The target was the BRCT domain of human microcephalin.

Target sequence: MAAPILKDVVAYVEVWSSNGTENYSKTFTTQLVDMGAKVSKTFNKQVTHVIFKDGYQSTWDKAQKRGVKLVSVLWVEKCRTAGAHIDESLFPA

Starting antibody Fv, numbered sequentially along each chain: VH: QVQLQESGAGLVKPSETLSLTCGVAGGSSSNYAWSWIRQPPGKGLEWIGEIYIGGFTNYNPSLKSRVTISVDTSKSQFSLKLSSVTAADTAVYYCARGIEVGGIEVFLGYWGQGTLVTVSS VL: DIQMTQSPSILSASVGDRVTITCRASQSIGDELAWYQQKPGKAPTLVIYDASTLQSGVPSRFSGTESGTEFTLTISSLQPDDFATYYCQQDYTKTSTFGQGTKLEIK

The predicted pose of the binder on its target:
């Protein structure tokens, strides 16, 4: 396996279609794991990153309160294409 | 419904190791903190530490040098070891787990009944 | 390490009273505070989490508020079932701490 560029990342993924009918979280989970991240099914104290698109307000609010990195799906894609851990502040949710 | 039950020796000699096991029934998620809390007779609650499946732990700094918390997912159990005990370690020991609301783990909603451990020669 | 200081240590009250118990954090903890109720010989039970949210099944006479580092549990009309010891707990940092407890007893 290549060096895991996201080895210190524990992600919580909440990615929905704009109309709220489709959950895309599995696709991004697979990509994150392939880059060495752990993905948590529950937003708990281990979580370092929340991958967010059209998710629940409660998730957003908790991420802000905990100071967890709240990033868009584009951050995942840029990490994947660059083969590197991209600065989260460039791709806020 | 998640149910927790503490077990282990109720009497431990000074300088030896206190060892407890928390049996878990009715829950299977590995994404919650599994916690130990103690309460000396007539006194308040003291947080000992927590573990997540996969071995991520956090310990009370005042106990950290003597505490090990571990988990055995095949047996649905997690354990506490406290080394070099003294009479000050006499307490009721509780195991507990966080609850989830809307995908978010919040504070300790599931508790065992507690087990008294006495440190005495 | 965050210290949680409860006051009063003992509170005497009558059925029907409005009672207030206070917990003060030694530093900012946002809303990462819970309140627990414990009756003699029993394990604690969660009453309020995230400073002000009632746990499922908890009567609406219980409420929680925060102001800066001061957190308050209020019971608007005390019932016989409410006589117990109450603890706060912070979970803002990786090392959680409890307050020392407030015993609420019948006057």
């Amino acid at each position: 396996m290549a060096a895991p560029i996201l080895k210190d990342v524990v992600a919580y993924v909440e990615v929905w279609s704009s109309n709220g009918t489709e959950n895309y979280s599995k696709t991004f989970t697979t990509q994150l794991v392939d880059m060495g991240a752990k993905v948590s099914k529950t937003f708990n104290k281990q979580v370092t990153h929340v991958i967010f698109k059209d998710g629940y307000q409660s998730t957003w609010d908790k991420a802000q309160k905990r100071g967890v990195k709240l990033v868009s799906v584009l951050w995942v894609e840029k990490c994947r294409t660059a083969g590197a851990h991209i600065d989260e502040s460039l791709f806020p949710a | 419904q998640v149910q927790l039950q503490e077990s282990g020796a109720g009497l431990v000699k000074p300088s030896e190791t206190l060892s407890l096991t928390c049996g878990v029934a009715g829950g299977s998620s590995s994404n919650y903190a599994w916690s130990w809390i103690r309460q000396p007779p007539g006194k308040g609650l003291e947080w000992i530490g927590e573990i997540y499946i996969g071995g991520f732990t956090n310990y009370n700094p005042s106990l950290k040098s003597r505490v090990t918390i571990s988990v055995d997912t095949s047996k649905s159990q997690f354990s506490l070891k406290l080394s070099s005990v003294t009479a000050a370690d006499t307490a009721v020991y509780y195991c507990a787990r966080g609850i989830e609301v809307g995908g978010i783990e919040v504070f300790l909603g599931y508790w065992g009944q507690g087990t008294l451990v006495t440190v005495s020669s | 390490d965050i210290q949680m200081t409860q006051s009063p240590s003992i509170l005497s009250a009558s059925v029907g009273d409005r009672v207030t118990i206070t917990c003060r954090a030694s530093q900012s903890i946002g809303d990462e505070l819970a309140w627990y109720q414990q009756k003699p010989g029993k394990a604690p039970t969660l009453v309020i989490y995230d400073a002000s949210t009632l746990q499922s099944g908890v009567p609406s006479r219980f409420s929680g508020t925060e102001s800066g580092t001061e957190f308050t549990l209020t019971i608007s009309s005390l019932q016989p079932d409410d006589f117990a010891t109450y603890y706060c707990q912070q979970d803002y940092t990786k090392t959680s701490t409890f307050g020392q407890g407030t015993k609420l007893e019948i006057k």

Every structure and effect described here was predicted, and none was measured.

The first variant carried Y52N in VH CDR-H2, where the tyrosine had rested against target Asn44 and Gln46. It scored below the starting design, which remained the reference. Its complex could not be modelled with confidence, but a small amide would probably cover less of this target loop than an aromatic ring.

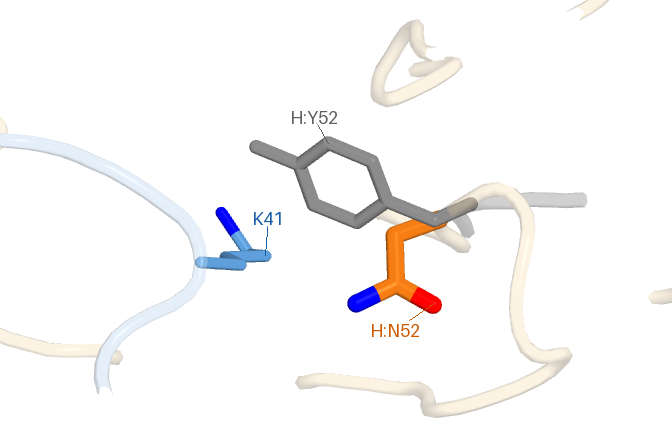
VH Y52N is shown with target Lys41, the old side chain in gray, the new one in orange and the target in blue. Only one of the repeated predictions is pictured each time, with dashes for its possible hydrogen bonds; some don't hold up in repeat predictions, and the text doesn't count them.

VH Y52F removed only the hydroxyl from that tyrosine, and came with VH G54L at a glycine lacking any steady target contact. The pair was predicted to bind more tightly and became the reference. VH Phe52 touched target Lys45 as well as Asn44 and Gln46, VH Leu54 reached Ser40 and Gln46, and hydrogen bonds to Thr42, Asn44 and Lys45 appeared elsewhere. Broader packing plausibly helped, though neither mutation could be credited alone.

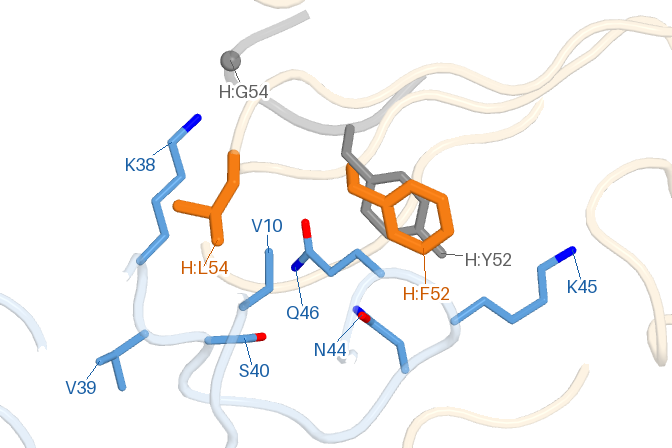
VH Y52F and G54L appear with target Val10, Lys38 to Ser40, and Asn44 to Gln46.

Next came VH I53S, at a CDR-H2 isoleucine with no lasting contact, and VH G102E, at a CDR-H3 glycine that grazed target Tyr12. This variant scored far above the reference, and both mutations were carried forward. VH Glu102 lay against target Tyr56 and hydrogen-bonded to Ser58, while VH Ser53 only brushed Ser40 and Gln46. VH Tyr32 also met Thr42. The glutamate's new contacts offered the likelier explanation, but the mutations were not separated.

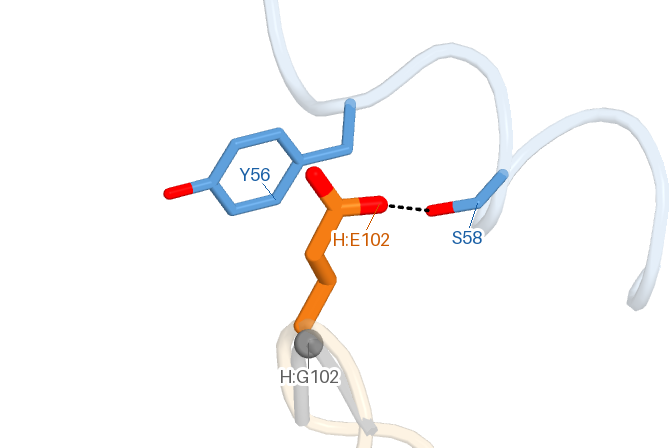
VH G102E is drawn with target Tyr56 and Ser58.

In CDR-L3, VL K94D reversed the charge of a lysine that had shared a backbone hydrogen bond with target Lys45. The result was slightly superior by the score and became the reference. The aspartate merely skimmed Lys45 and Gln46, VH Leu54 shifted from target Gln46 to Val39, and VH Asn31 lost its bond to Thr42. The small gain may have reflected a better charge match with this lysine-rich surface.

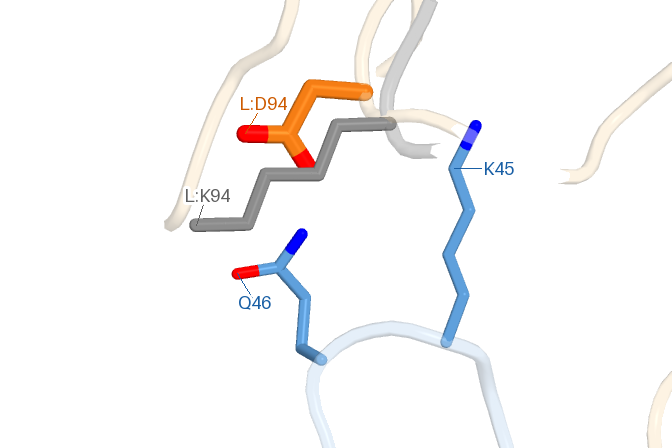
VL K94D is shown with target Lys45 and Gln46.

VH L54G removed the side chain lying on target Val39 and Ser40, while VH G103P replaced a glycine whose backbone was hydrogen-bonded to that of target Phe43. Together they were expected to hurt binding greatly, and were dropped. No reliable structure emerged. Proline restricts the backbone and lacks an amide hydrogen, so it may have disrupted the pairing, though losing the leucine could also have mattered.

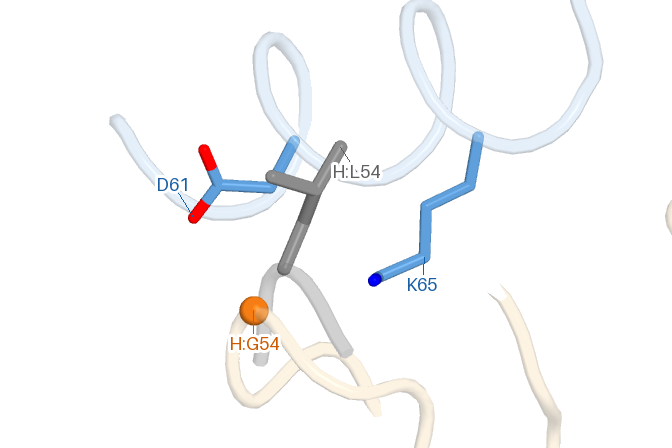
VH L54G appears with target Asp61 and Lys65.

Another variant combined VH F52Y, at the ring spanning target Asn44 to Gln46, with VH I104L, at a CDR-H3 isoleucine nestled against target Phe43, Ser58 and Lys62. It fell far below the reference in score. Both new side chains kept the same partners, and neighboring contacts were both gained and lost, so the contacts did not explain so large a drop.

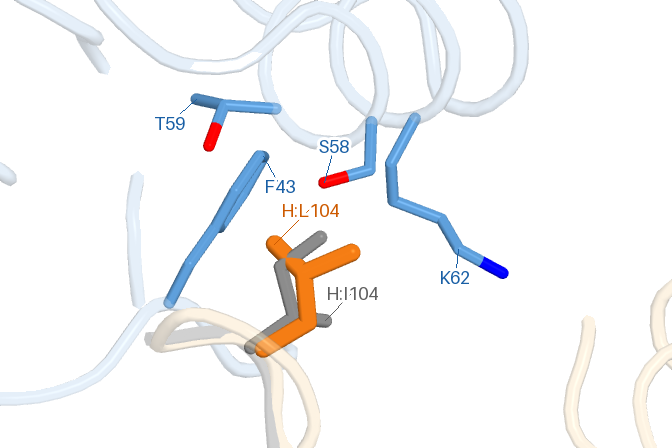
VH I104L is drawn with target Phe43, Ser58, Thr59 and Lys62.

The same two contact sites were then altered by VH F52I and VH I104L. Predicted binding was much weaker than for the reference, and the antibody could not be placed with confidence. A β-branched residue may have substituted poorly for the ring, but the shared leucine was also a suspect.

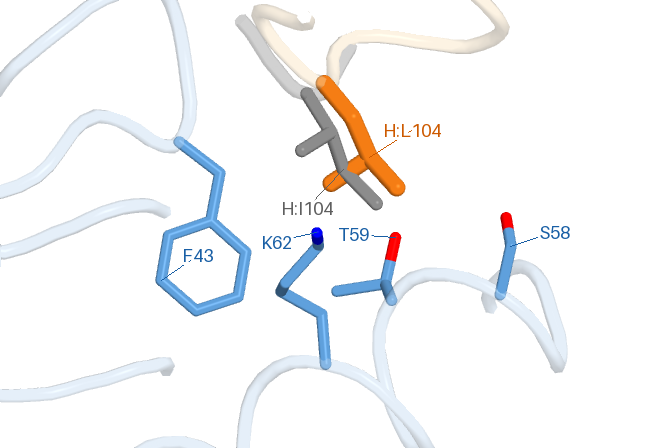
Target Phe43, Ser58, Thr59 and Lys62 are shown with VH I104L.

On its own, VH F52L put an aliphatic side chain where phenylalanine had touched target Asn44, Lys45 and Gln46. The score was essentially unchanged, and the reference kept phenylalanine. Leucine held Lys45 and Gln46 but not Asn44, while VH Ser53 and Leu54 gained hydrogen bonds to Gln46. These may have offset packing lost here and nearby. An aromatic ring appeared dispensable.

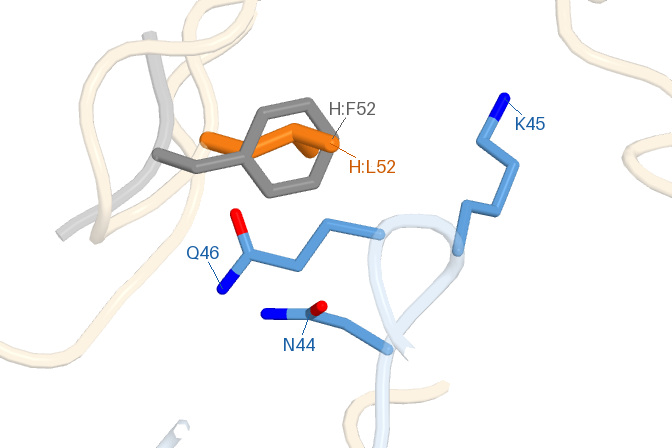
VH F52L appears with target Asn44, Lys45 and Gln46.

VH F52L was next paired with VH I104L, again replacing the isoleucine beside target Phe43, Ser58 and Lys62. By the score, the combination was far inferior to the reference. VH Leu104 kept those partners, but VH Leu52 retained only Gln46. Since F52L alone had been neutral, the comparison implicated I104L, at least in this background.

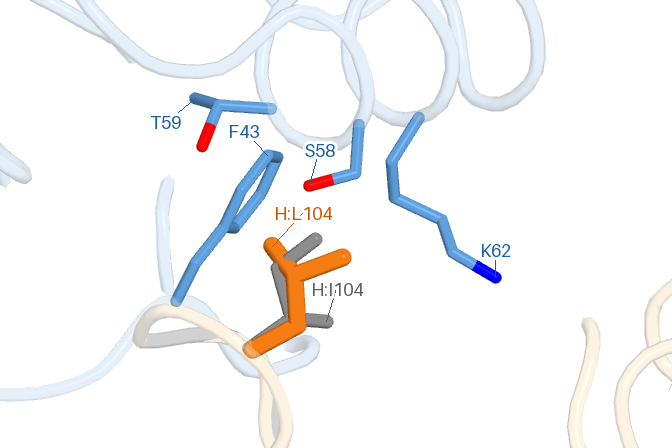
The close-up shows VH I104L with target Phe43, Ser58, Thr59 and Lys62.

VH G103D added a side chain to the glycine paired with target Phe43, and VL D94E lengthened the aspartate at the fringe of target Lys45 and Gln46. This variant was predicted to bind more weakly and was set aside. VH Asp103 kept the backbone pairing and touched target Tyr12, and VL Glu94 made a backbone hydrogen bond with Lys45. However, VH Glu102 lost contact with Tyr56, and VH Tyr32 with Thr42. Accommodating the aspartate may have disturbed CDR-H3, although either mutation could have been responsible.

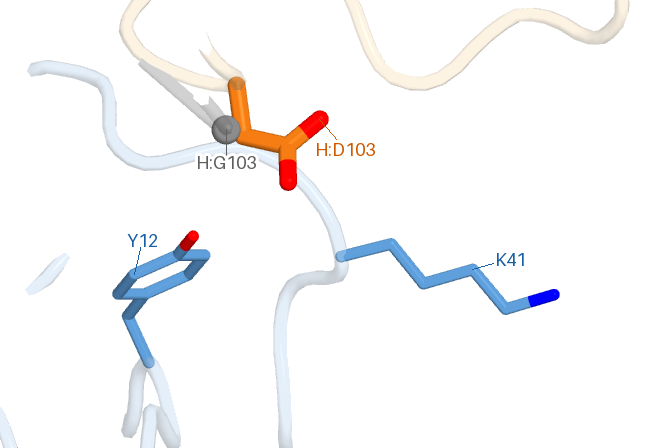
VH G103D is drawn with target Tyr12 and Lys41.

With VH E102W, tryptophan replaced the glutamate that had engaged target Tyr56 and Ser58. The variant scored far below the reference and yielded no trustworthy binding geometry. An indole cannot accept hydrogen bonds as a carboxylate does, and its bulk and lack of charge probably suited this site poorly.

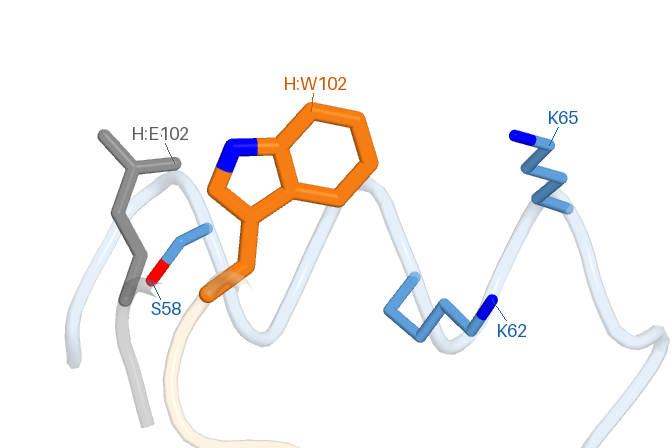
VH E102W is shown with target Ser58, Lys62 and Lys65.

VH L54E placed a charge where leucine had covered target Val39 and Ser40, and VL T93Q changed a threonine with a backbone hydrogen bond to target Lys45. The pair was expected to hurt binding severely. VL Gln93 preserved that bond, and VH Glu54 hydrogen-bonded with target Lys38 and Gln46, but VH Phe56 lost its packing against both, and VH Phe52 left Lys45. The new polar contacts apparently did not repay the lost packing, though the two mutations were not tested apart.

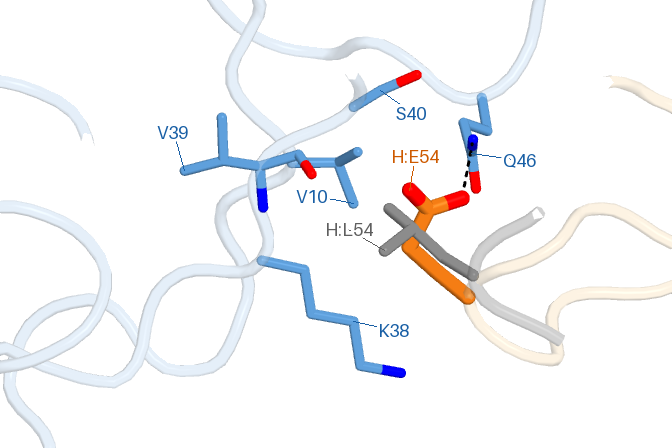
VH L54E appears with target Val10, Lys38, Val39, Ser40 and Gln46.

VH I104L was also made alone, moving the branch point of the side chain that met target Phe43, Ser58 and Lys62. It was inferior to the reference by the score, though less markedly than when VH Phe52 had also changed. Leucine kept these partners and added Thr59, while VH Leu54 lost target Val39 and VH Phe56 lost Lys38. As the two residues are similarly hydrophobic isomers, shape was the likely cause.

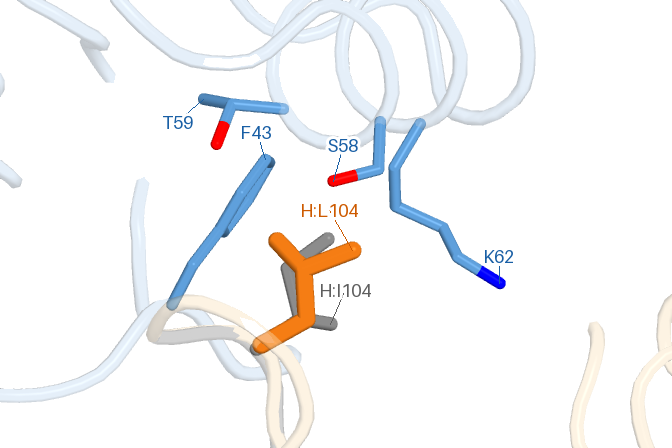
VH I104L is displayed with target Phe43, Ser58, Thr59 and Lys62.

In CDR-L1, VL D31E extended an aspartate that had formed a salt bridge with target Lys65. It scored about level with the reference and was not adopted. Glutamate made the same bridge, suggesting that the flexible lysine could accommodate either length.

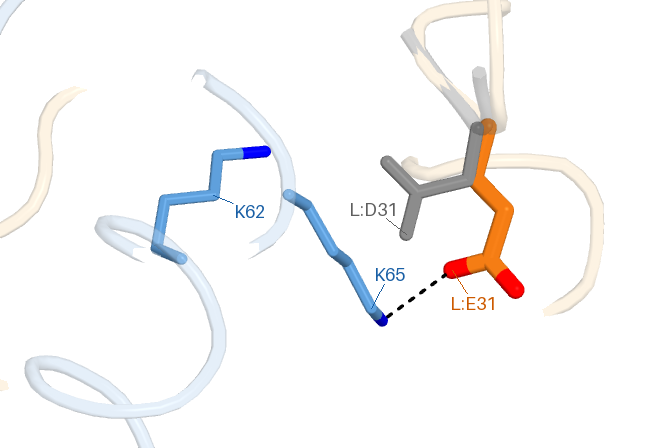
VL D31E is drawn with target Lys62 and Lys65.

VH E105I replaced a CDR-H3 glutamate that had touched and hydrogen-bonded to target Thr42 and Asn44 while pairing its backbone with Phe43. Alongside it, VL D94K restored lysine at the edge of target Lys45 and Gln46. The variant was predicted to bind far more weakly, and its placement remained uncertain. Because the exchange at VL 94 alone had mattered only slightly, losing the glutamate's hydrogen bonds and charge probably accounted for most of the decline.

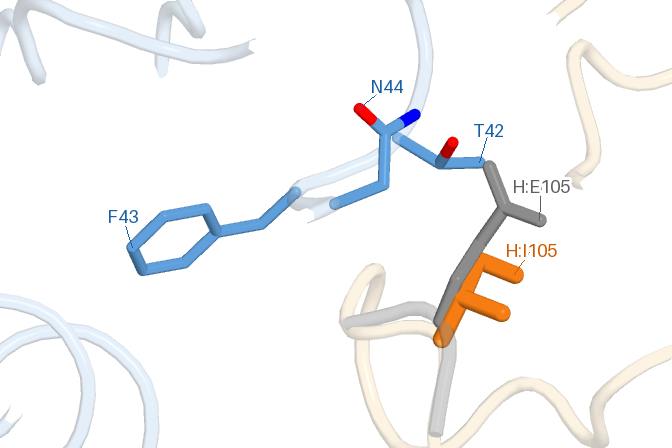
VH E105I is shown with target Thr42, Phe43 and Asn44.

The best design in the series carried VH Y52F, I53S, G54L and G102E together with VL K94D. It scored far above the start, and its interface was predicted with moderate confidence.

Its sequence: VH: QVQLQESGAGLVKPSETLSLTCGVAGGSSSNYAWSWIRQPPGKGLEWIGEIFSLGFTNYNPSLKSRVTISVDTSKSQFSLKLSSVTAADTAVYYCARGIEVEGIEVFLGYWGQGTLVTVSS VL: DIQMTQSPSILSASVGDRVTITCRASQSIGDELAWYQQKPGKAPTLVIYDASTLQSGVPSRFSGTESGTEFTLTISSLQPDDFATYYCQQDYTDTSTFGQGTKLEIK

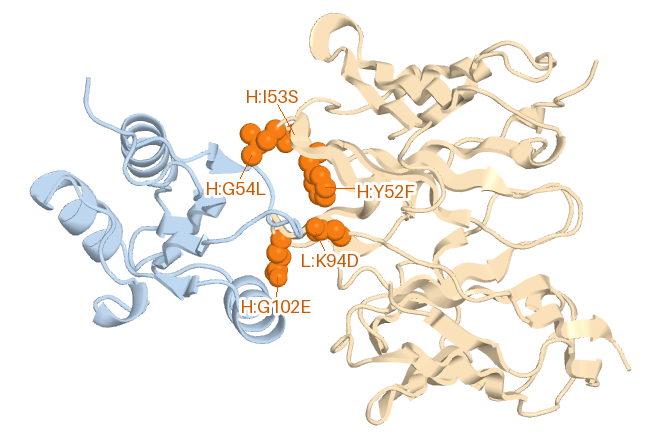
The whole final complex shows the target in pale blue and the binder in pale orange, with side chains that differ from the start as orange spheres.

Overall, the predictions favored a CDR-H3 that paired its backbone with target Phe43 through VH Gly103 and Glu105. They preferred glutamate at VH 102 and 105, hydrogen-bonding to target Ser58, Thr42 and Asn44, and β-branched isoleucine at VH 104. In CDR-H2 they favored hydrophobic cover: phenylalanine or leucine at VH 52 and leucine at VH 54, beside VH Phe56. Acidic residues complemented the target's positive charges, with VH Glu50 and VL Asp91 at Lys45, and VL Asp31, Glu32 and Asp50 along Lys62, Lys65 and Arg66. Of these, only VL 31 was varied, and either acid served. Aspartate at VL 94 added a little.

The predictions argued against asparagine at VH 52, tryptophan at VH 102 and leucine at VH 104. On the less direct evidence of paired mutations, they also disfavored proline or aspartate at VH 103, glycine or glutamate at VH 54, and isoleucine at VH 105.